# Exploring a minibinder interface with a cupredoxin-like protein

The starting design is an 80-residue minibinder that rests helices 1 and 4 against a surface made mostly of loops. Its target is a bacterial EfeO-type cupredoxin-like domain-containing protein.

Target sequence: MKSDDLDTQGAQRRALLGRVAVAAAGMIVFGAPWRAGAAQTNAVHIDNFTFSPATLTVKAGETVTWTNRDDEPHTVTSAATPRVFASGALDTDGTYAFTFDKPGTYPYFCAIHPHMTGVIVVK

Starting design: QSVRDIIRRFIDYLDEIGLPTDELYEEVEQAPDTEDAIERLMEILEDELDENDDNPEIAFAIEQFMDLLRILRRRLRRRR

On helix 1, binder R9, F10 and Y13 cover target F109, A111, I112 and H113. Helix 4 stretches between salt bridges, from binder E57 with target R83 to binder R75 with target D91.

All structures and outcomes here are computed predictions, with no experiment to support them. Each candidate is made from the working design, the best so far, which at first is the starting design. Residues belong to the binder unless marked as the target's.

## I6Y and L68D

I6 on helix 1 only grazes target E72, P73 and I112, while L68 on helix 4 nestles against target P73, A89 and I112. What happens with a tyrosine at 6 and an aspartate at 68?

Result: A large predicted loss, with no reliable placement of the binder. Burying a charge against nonpolar residues is a plausible cause, though the bulky tyrosine may contribute.

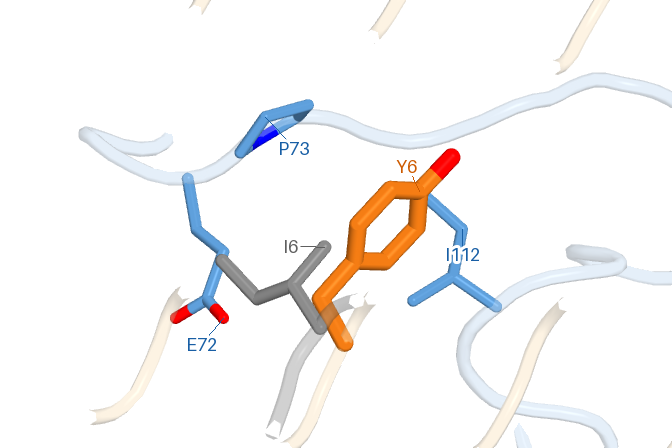
I6Y beside target E72, P73 and I112, with the old side chain gray, the new one orange and target residues blue. Each close-up shows one of several predicted models, with close polar atoms joined by dashes; a bond that most other predictions lack is treated as absent in the text.

## I6L and I71M

I6 lies at the fringe of the interface, and I71 on helix 4 leans on target A89 and D91. Does shape matter if both stay hydrophobic?

Result: The modelled interaction gets weaker. Both new side chains reach target P73, but D67 stops packing against target A89 and R75 loses its hydrogen bond to target T92. The added packing may come at its neighbours' expense.

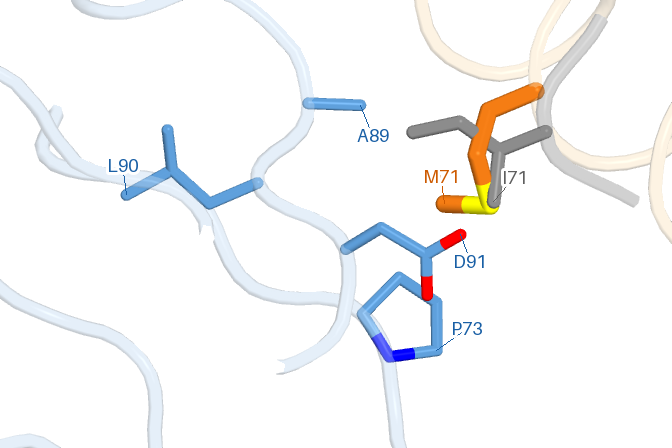
I71M with target P73, A89, L90 and D91.

## Y13F, E57I and F60Y

Y13 hydrogen-bonds to target R83, E57 pairs with that arginine's charge, and F60 on helix 4 rests on target A86. What follows when 13 loses a hydroxyl, 60 gains one and 57 turns nonpolar?

Result: The combination is predicted to be very harmful. F13 still meets target F109 and A111, and Y60 stays on target A86, but neither F13 nor I57 holds target R83. Losing these polar partners probably matters, as may Q64's lost bond to the target S87 backbone.

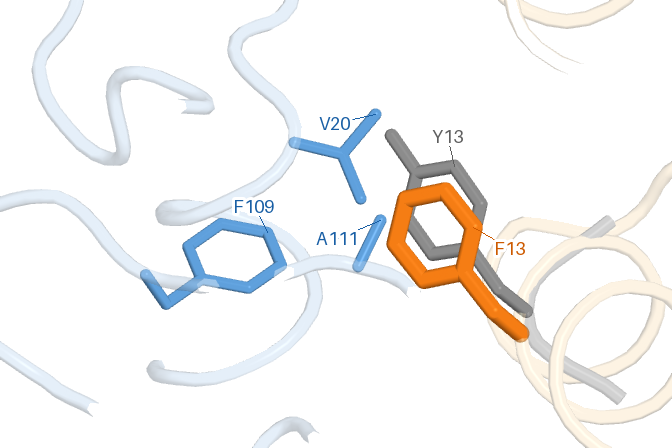
Y13F with target V20, F109 and A111.

## R9K and L68R

R9 lies against target I112 and H113, and L68 covers the nonpolar patch around target P73. How do lysine at 9 and arginine at 68 fare?

Result: The modelled interaction gets much weaker, and no dependable bound arrangement emerges. Lysine preserves the charge at 9, so the new charge at 68 is the likelier cause, though neither mutation is tested alone.

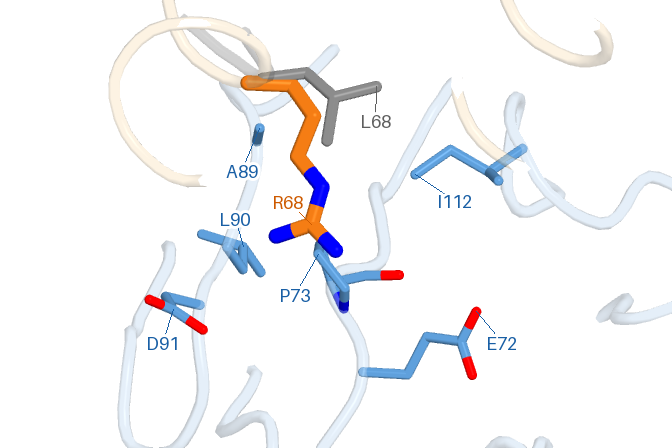
L68R among target E72, P73, A89, L90, D91 and I112.

## D67E and L68P

D67 on helix 4 touches target A89 and hydrogen-bonds to its backbone, and L68 packs against the same residue. What do a longer acid and a proline do here?

Result: They bring a large predicted loss and leave the binder's position uncertain. Proline lacks the backbone hydrogen a helix needs, so it may distort helix 4 as well as remove leucine's packing.

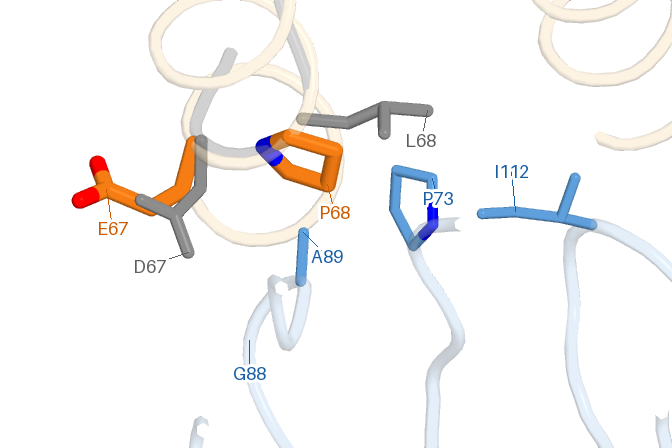
L68P and D67E with target P73, G88, A89 and I112.

## F60Q and L72H

F60 sits on target A86, while L72, farther along helix 4, just brushes target P73. How does the interface respond to more polar residues at both sites?

Result: This candidate is predicted to be harmful. Q60 keeps the contact with target A86, and H72 and I71 settle against target P73. However, R9 slips off target I112 and L68 off target A89, suggesting that the new packing displaces more useful contacts.

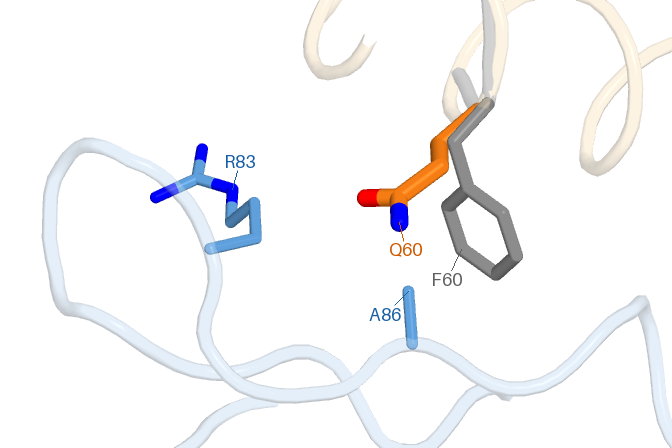
F60Q next to target R83 and A86.

## F10V and Q64F

F10 presses on target A111 and I112. Q64 on helix 4 hydrogen-bonds to target T77 and the target S87 backbone. What if position 10 gives up a ring and 64 acquires one?

Result: The predicted loss is large. F64 spreads over target T75, G88, A89, A111 and I112 but cannot make glutamine's hydrogen bonds. V10 retains only target I112, and Y13 leaves target F109. Broader nonpolar contact apparently cannot replace the original fit.

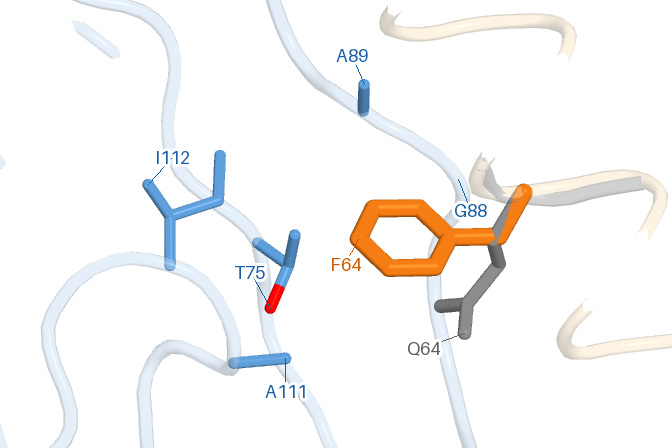
Q64F amid target T75, G88, A89, A111 and I112.

## I6V, E57N and R75Q

I6 is peripheral, while E57 and R75 form salt bridges with target R83 and D91. R75 also contacts target D71, P73 and T92. What comes of trimming 6 and replacing both charges with amides?

Result: A weaker modelled interaction. Q75 hydrogen-bonds to target D91 and the target D71 backbone, N57 hardly reaches target R83, and V6 remains marginal. The missing salt bridges are the likely cost.

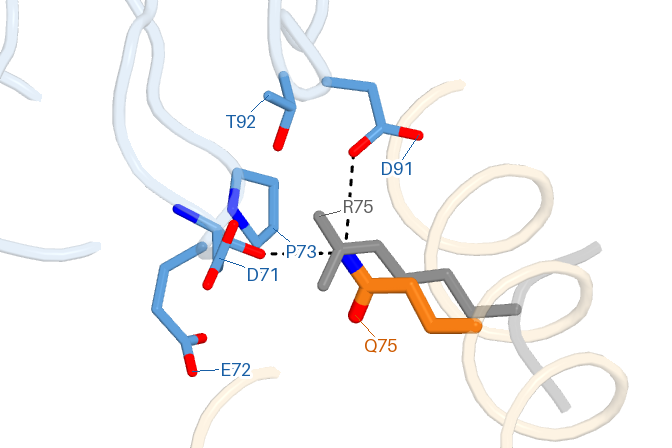
R75Q with target D71, E72, P73, D91 and T92.

## Y13V and F60Y

Y13 lies on target F109 and A111 while bonding to target R83, and F60 touches target A86. What is the effect of valine at 13 with tyrosine at 60?

Result: The pair is predicted to be strongly harmful. Y60 hydrogen-bonds to target T77, while Q64 loses that partner. V13 meets only target P114, and F10 loses target A111. Valine seems too short for tyrosine's role, and Y60 may compete with Q64.

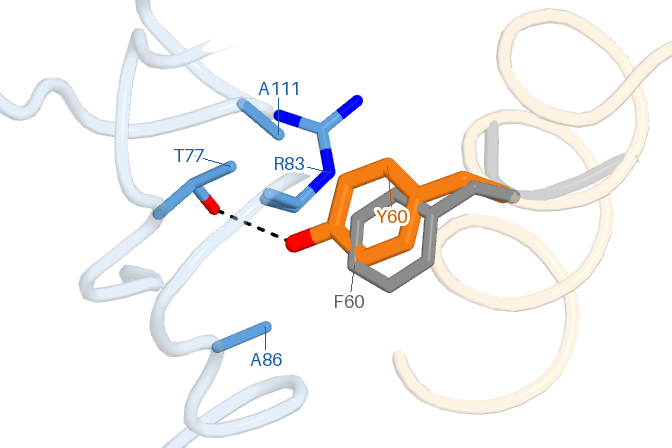
F60Y with target T77, R83, A86 and A111.

## I6T, R9G and E57Q

I6 skims the target, R9 rests on target I112 and H113, and E57 pairs with target R83. How does a candidate with threonine, glycine and glutamine in their places compare?

Result: It shows a predicted loss. All three new residues make only glancing contact, and L68 loses target A89, although I71 gains target P73. Removing R9's packing and E57's charge could each contribute, and glycine may loosen helix 1.

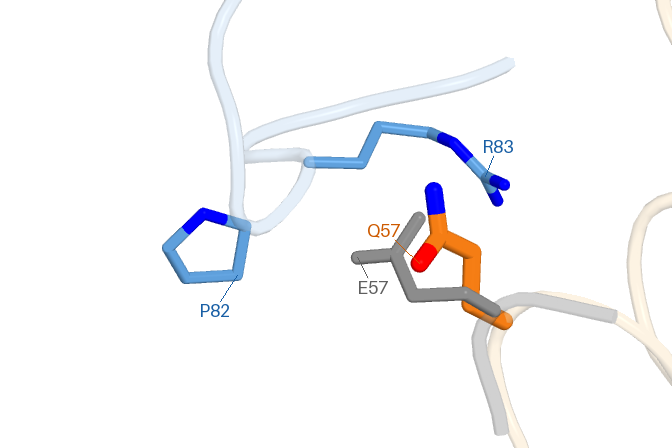
E57Q near target P82 and R83.

## Q1Y, D67Y and I71W

Q1, in the binder's opening loop, scarcely meets target E72. D67 bonds to the target A89 backbone, and I71 lies over target A89 and D91. What happens when all three become aromatic?

Result: The modelled interaction is far weaker, with no trustworthy pose from which to read contacts. Large rings at 67 and 71 may crowd the loop around target A89.

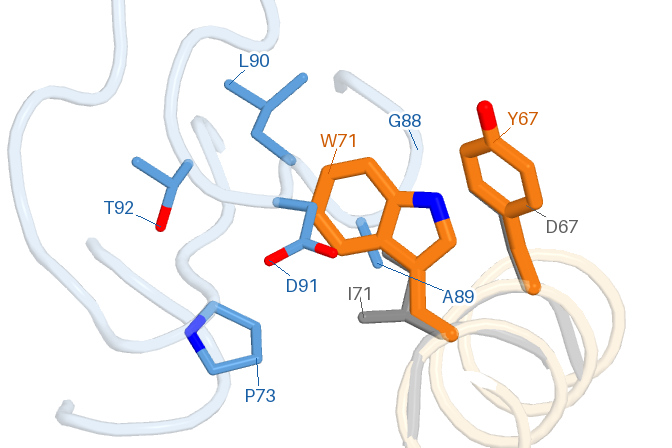
I71W and D67Y with target P73, G88, A89, L90, D91 and T92.

## E57I and D67L

E57 engages target R83, and D67 the backbone of target A89. How do hydrophobic side chains perform in place of these acids?

Result: Predicted to be very harmful, this candidate has no convincing docked position. Neither new side chain can form a hydrogen bond or salt bridge, which may explain the loss.

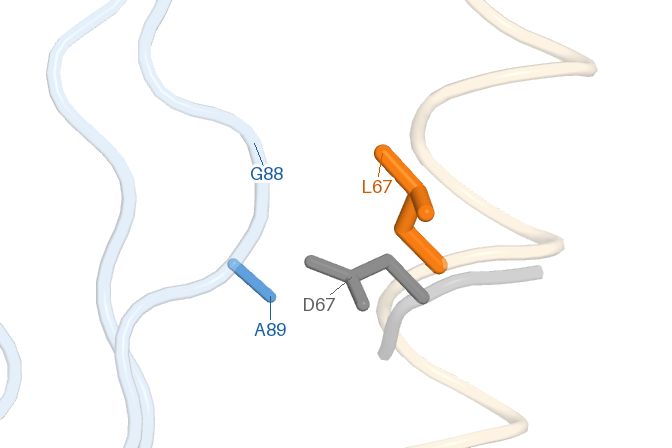
D67L beside target G88 and A89.

## Q1N, F60K and R75K

Q1 grazes target E72, F60 rests on target A86, and R75 reaches target D71, P73, D91 and T92. What do an asparagine and two lysines make of these sites?

Result: The modelled interaction gets stronger, and this candidate becomes the working design. K60 still packs against target A86 and adds a hydrogen bond to its backbone. K75 keeps only the salt bridge to target D91, and N1 has no lasting contact. Positive charge may be what 75 mainly needs, and the new bond may help, but no single mutation can be credited.

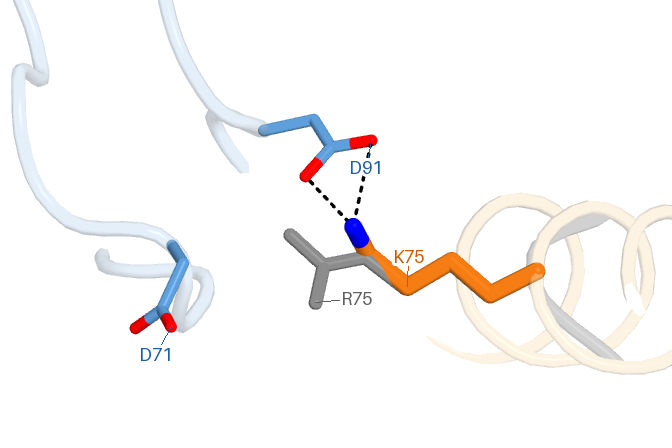
R75K with target D71 and D91.

## F10L and I17V

On helix 1, F10 covers target A111 and I112, and I17 barely reaches target R83. What if both shrink but stay hydrophobic?

Result: A large predicted loss follows, and the binder cannot be placed with confidence. Together with the F10V candidate, this suggests that the patch favors an aromatic ring, though both candidates carry a second mutation.

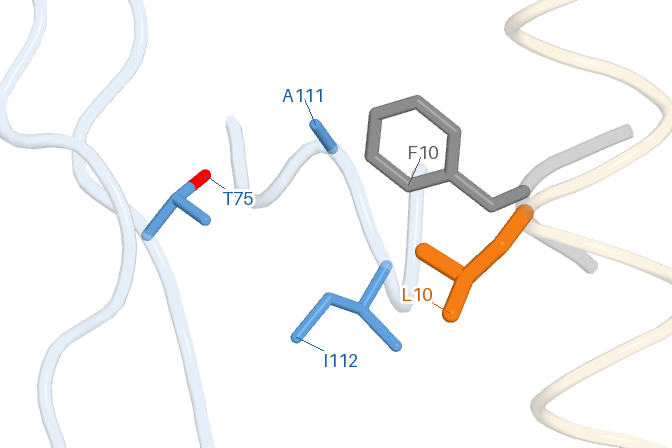
F10L with target T75, A111 and I112.

## Q64K, L68D and R74V

Q64 bonds to target T77 and S87, L68 sits on target P73, A89 and I112, and R74 brushes target D91. How does redistributing charge along helix 4 play out?

Result: The modelled interaction weakens sharply, leaving no reliable pose. As before, a charge at 68 probably suits the nonpolar patch poorly, and replacing Q64 may add to the cost.

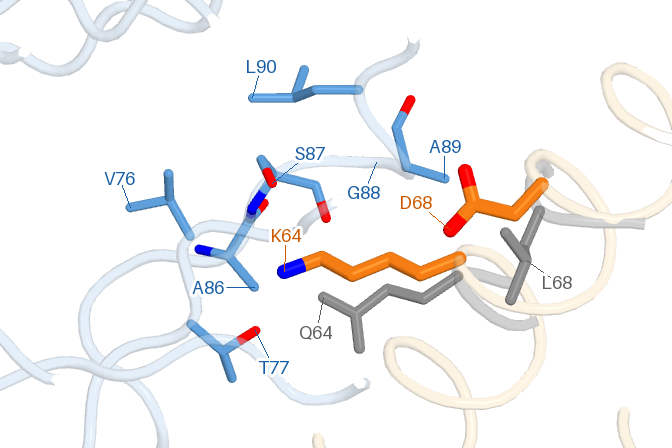
Q64K and L68D with target V76, T77 and A86 through L90.

## E57D and D67S

E57 forms its salt bridge with target R83, and D67 hydrogen-bonds to the target A89 backbone. What changes with smaller polar residues at both positions?

Result: The pair is predicted to be helpful, and both mutations join the working design. D57 packs against target P82 and R83, exchanging the salt bridge for a hydrogen bond to that arginine's backbone. S67 preserves the bond to target A89. Compact polar groups may fit these loops more closely, though their separate effects are unknown.

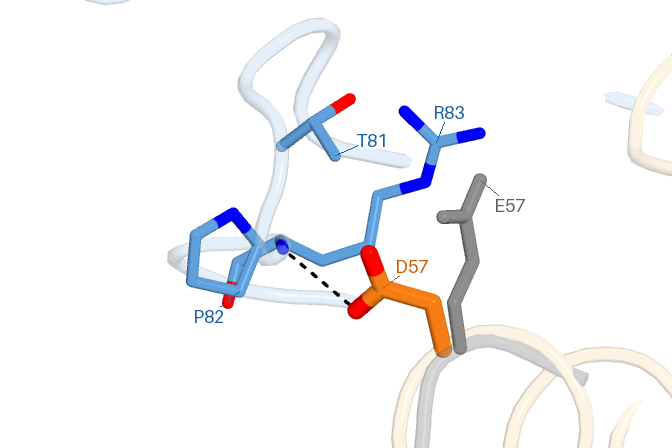
E57D with target T81, P82 and R83.

## I6V and K60L

In the working design, I6 packs against target E72 and K60 against target A86. What do valine at 6 and leucine at 60 bring?

Result: The mutations are predicted to be harmless, leaving the modelled interaction about the same, and are not carried forward. V6 only skims target E72 and I112, while L60 lies against target R83 and A86. A charge at 60 seems dispensable, unless the two changes offset each other.

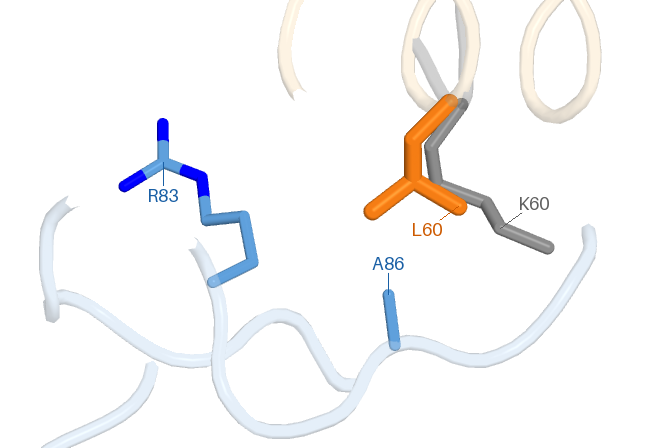
K60L beside target R83 and A86.

## The final design and what the target wants

The best design overall carries Q1N, E57D, F60K, D67S and R75K. It is a predicted gain over the start, with a confidently modelled interface.

Final design: NSVRDIIRRFIDYLDEIGLPTDELYEEVEQAPDTEDAIERLMEILEDELDENDDNPDIAKAIEQFMSLLRILRRKLRRRR

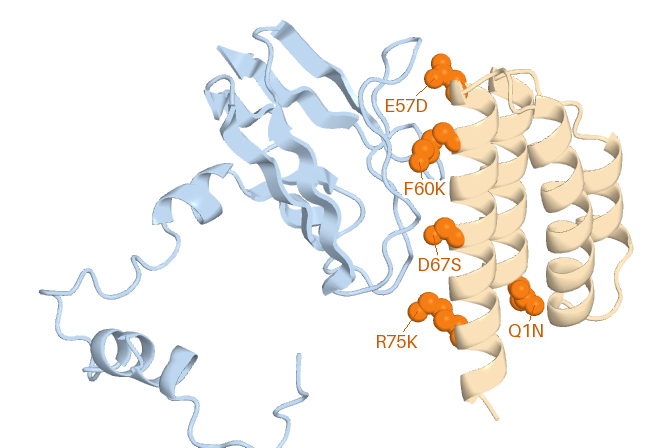
The final complex, with the target pale blue, the binder pale orange and side chains that differ from the start as orange spheres.

Because every candidate combines mutations, lessons about single positions are inferences. The predictions favor a nonpolar centre: phenylalanine at 10 on target A111 and I112, leucine at 68 on target P73, A89 and I112, and tyrosine at 13, which joins packing on target F109 with a hydrogen bond to target R83. R9 and I71 supply flanking contacts.

Along helix 4, they favor polar partners for the target's loops: a short acid at 57 beside target P82 and R83, glutamine at 64 for target T77 and S87, a small hydrogen-bonding residue at 67 for the target A89 backbone, and a positive charge at 75 for target D91. Positions 6 and 60 appear more forgiving, accepting valine and leucine together.

The predictions argue against charge or proline at 68, smaller side chains at 10 or 13, neutral residues at 57 or 75, and bulky hydrophobic replacements at 64, 67 or 71. In these models, extra packing is a poor trade when it costs the polar contacts already in place.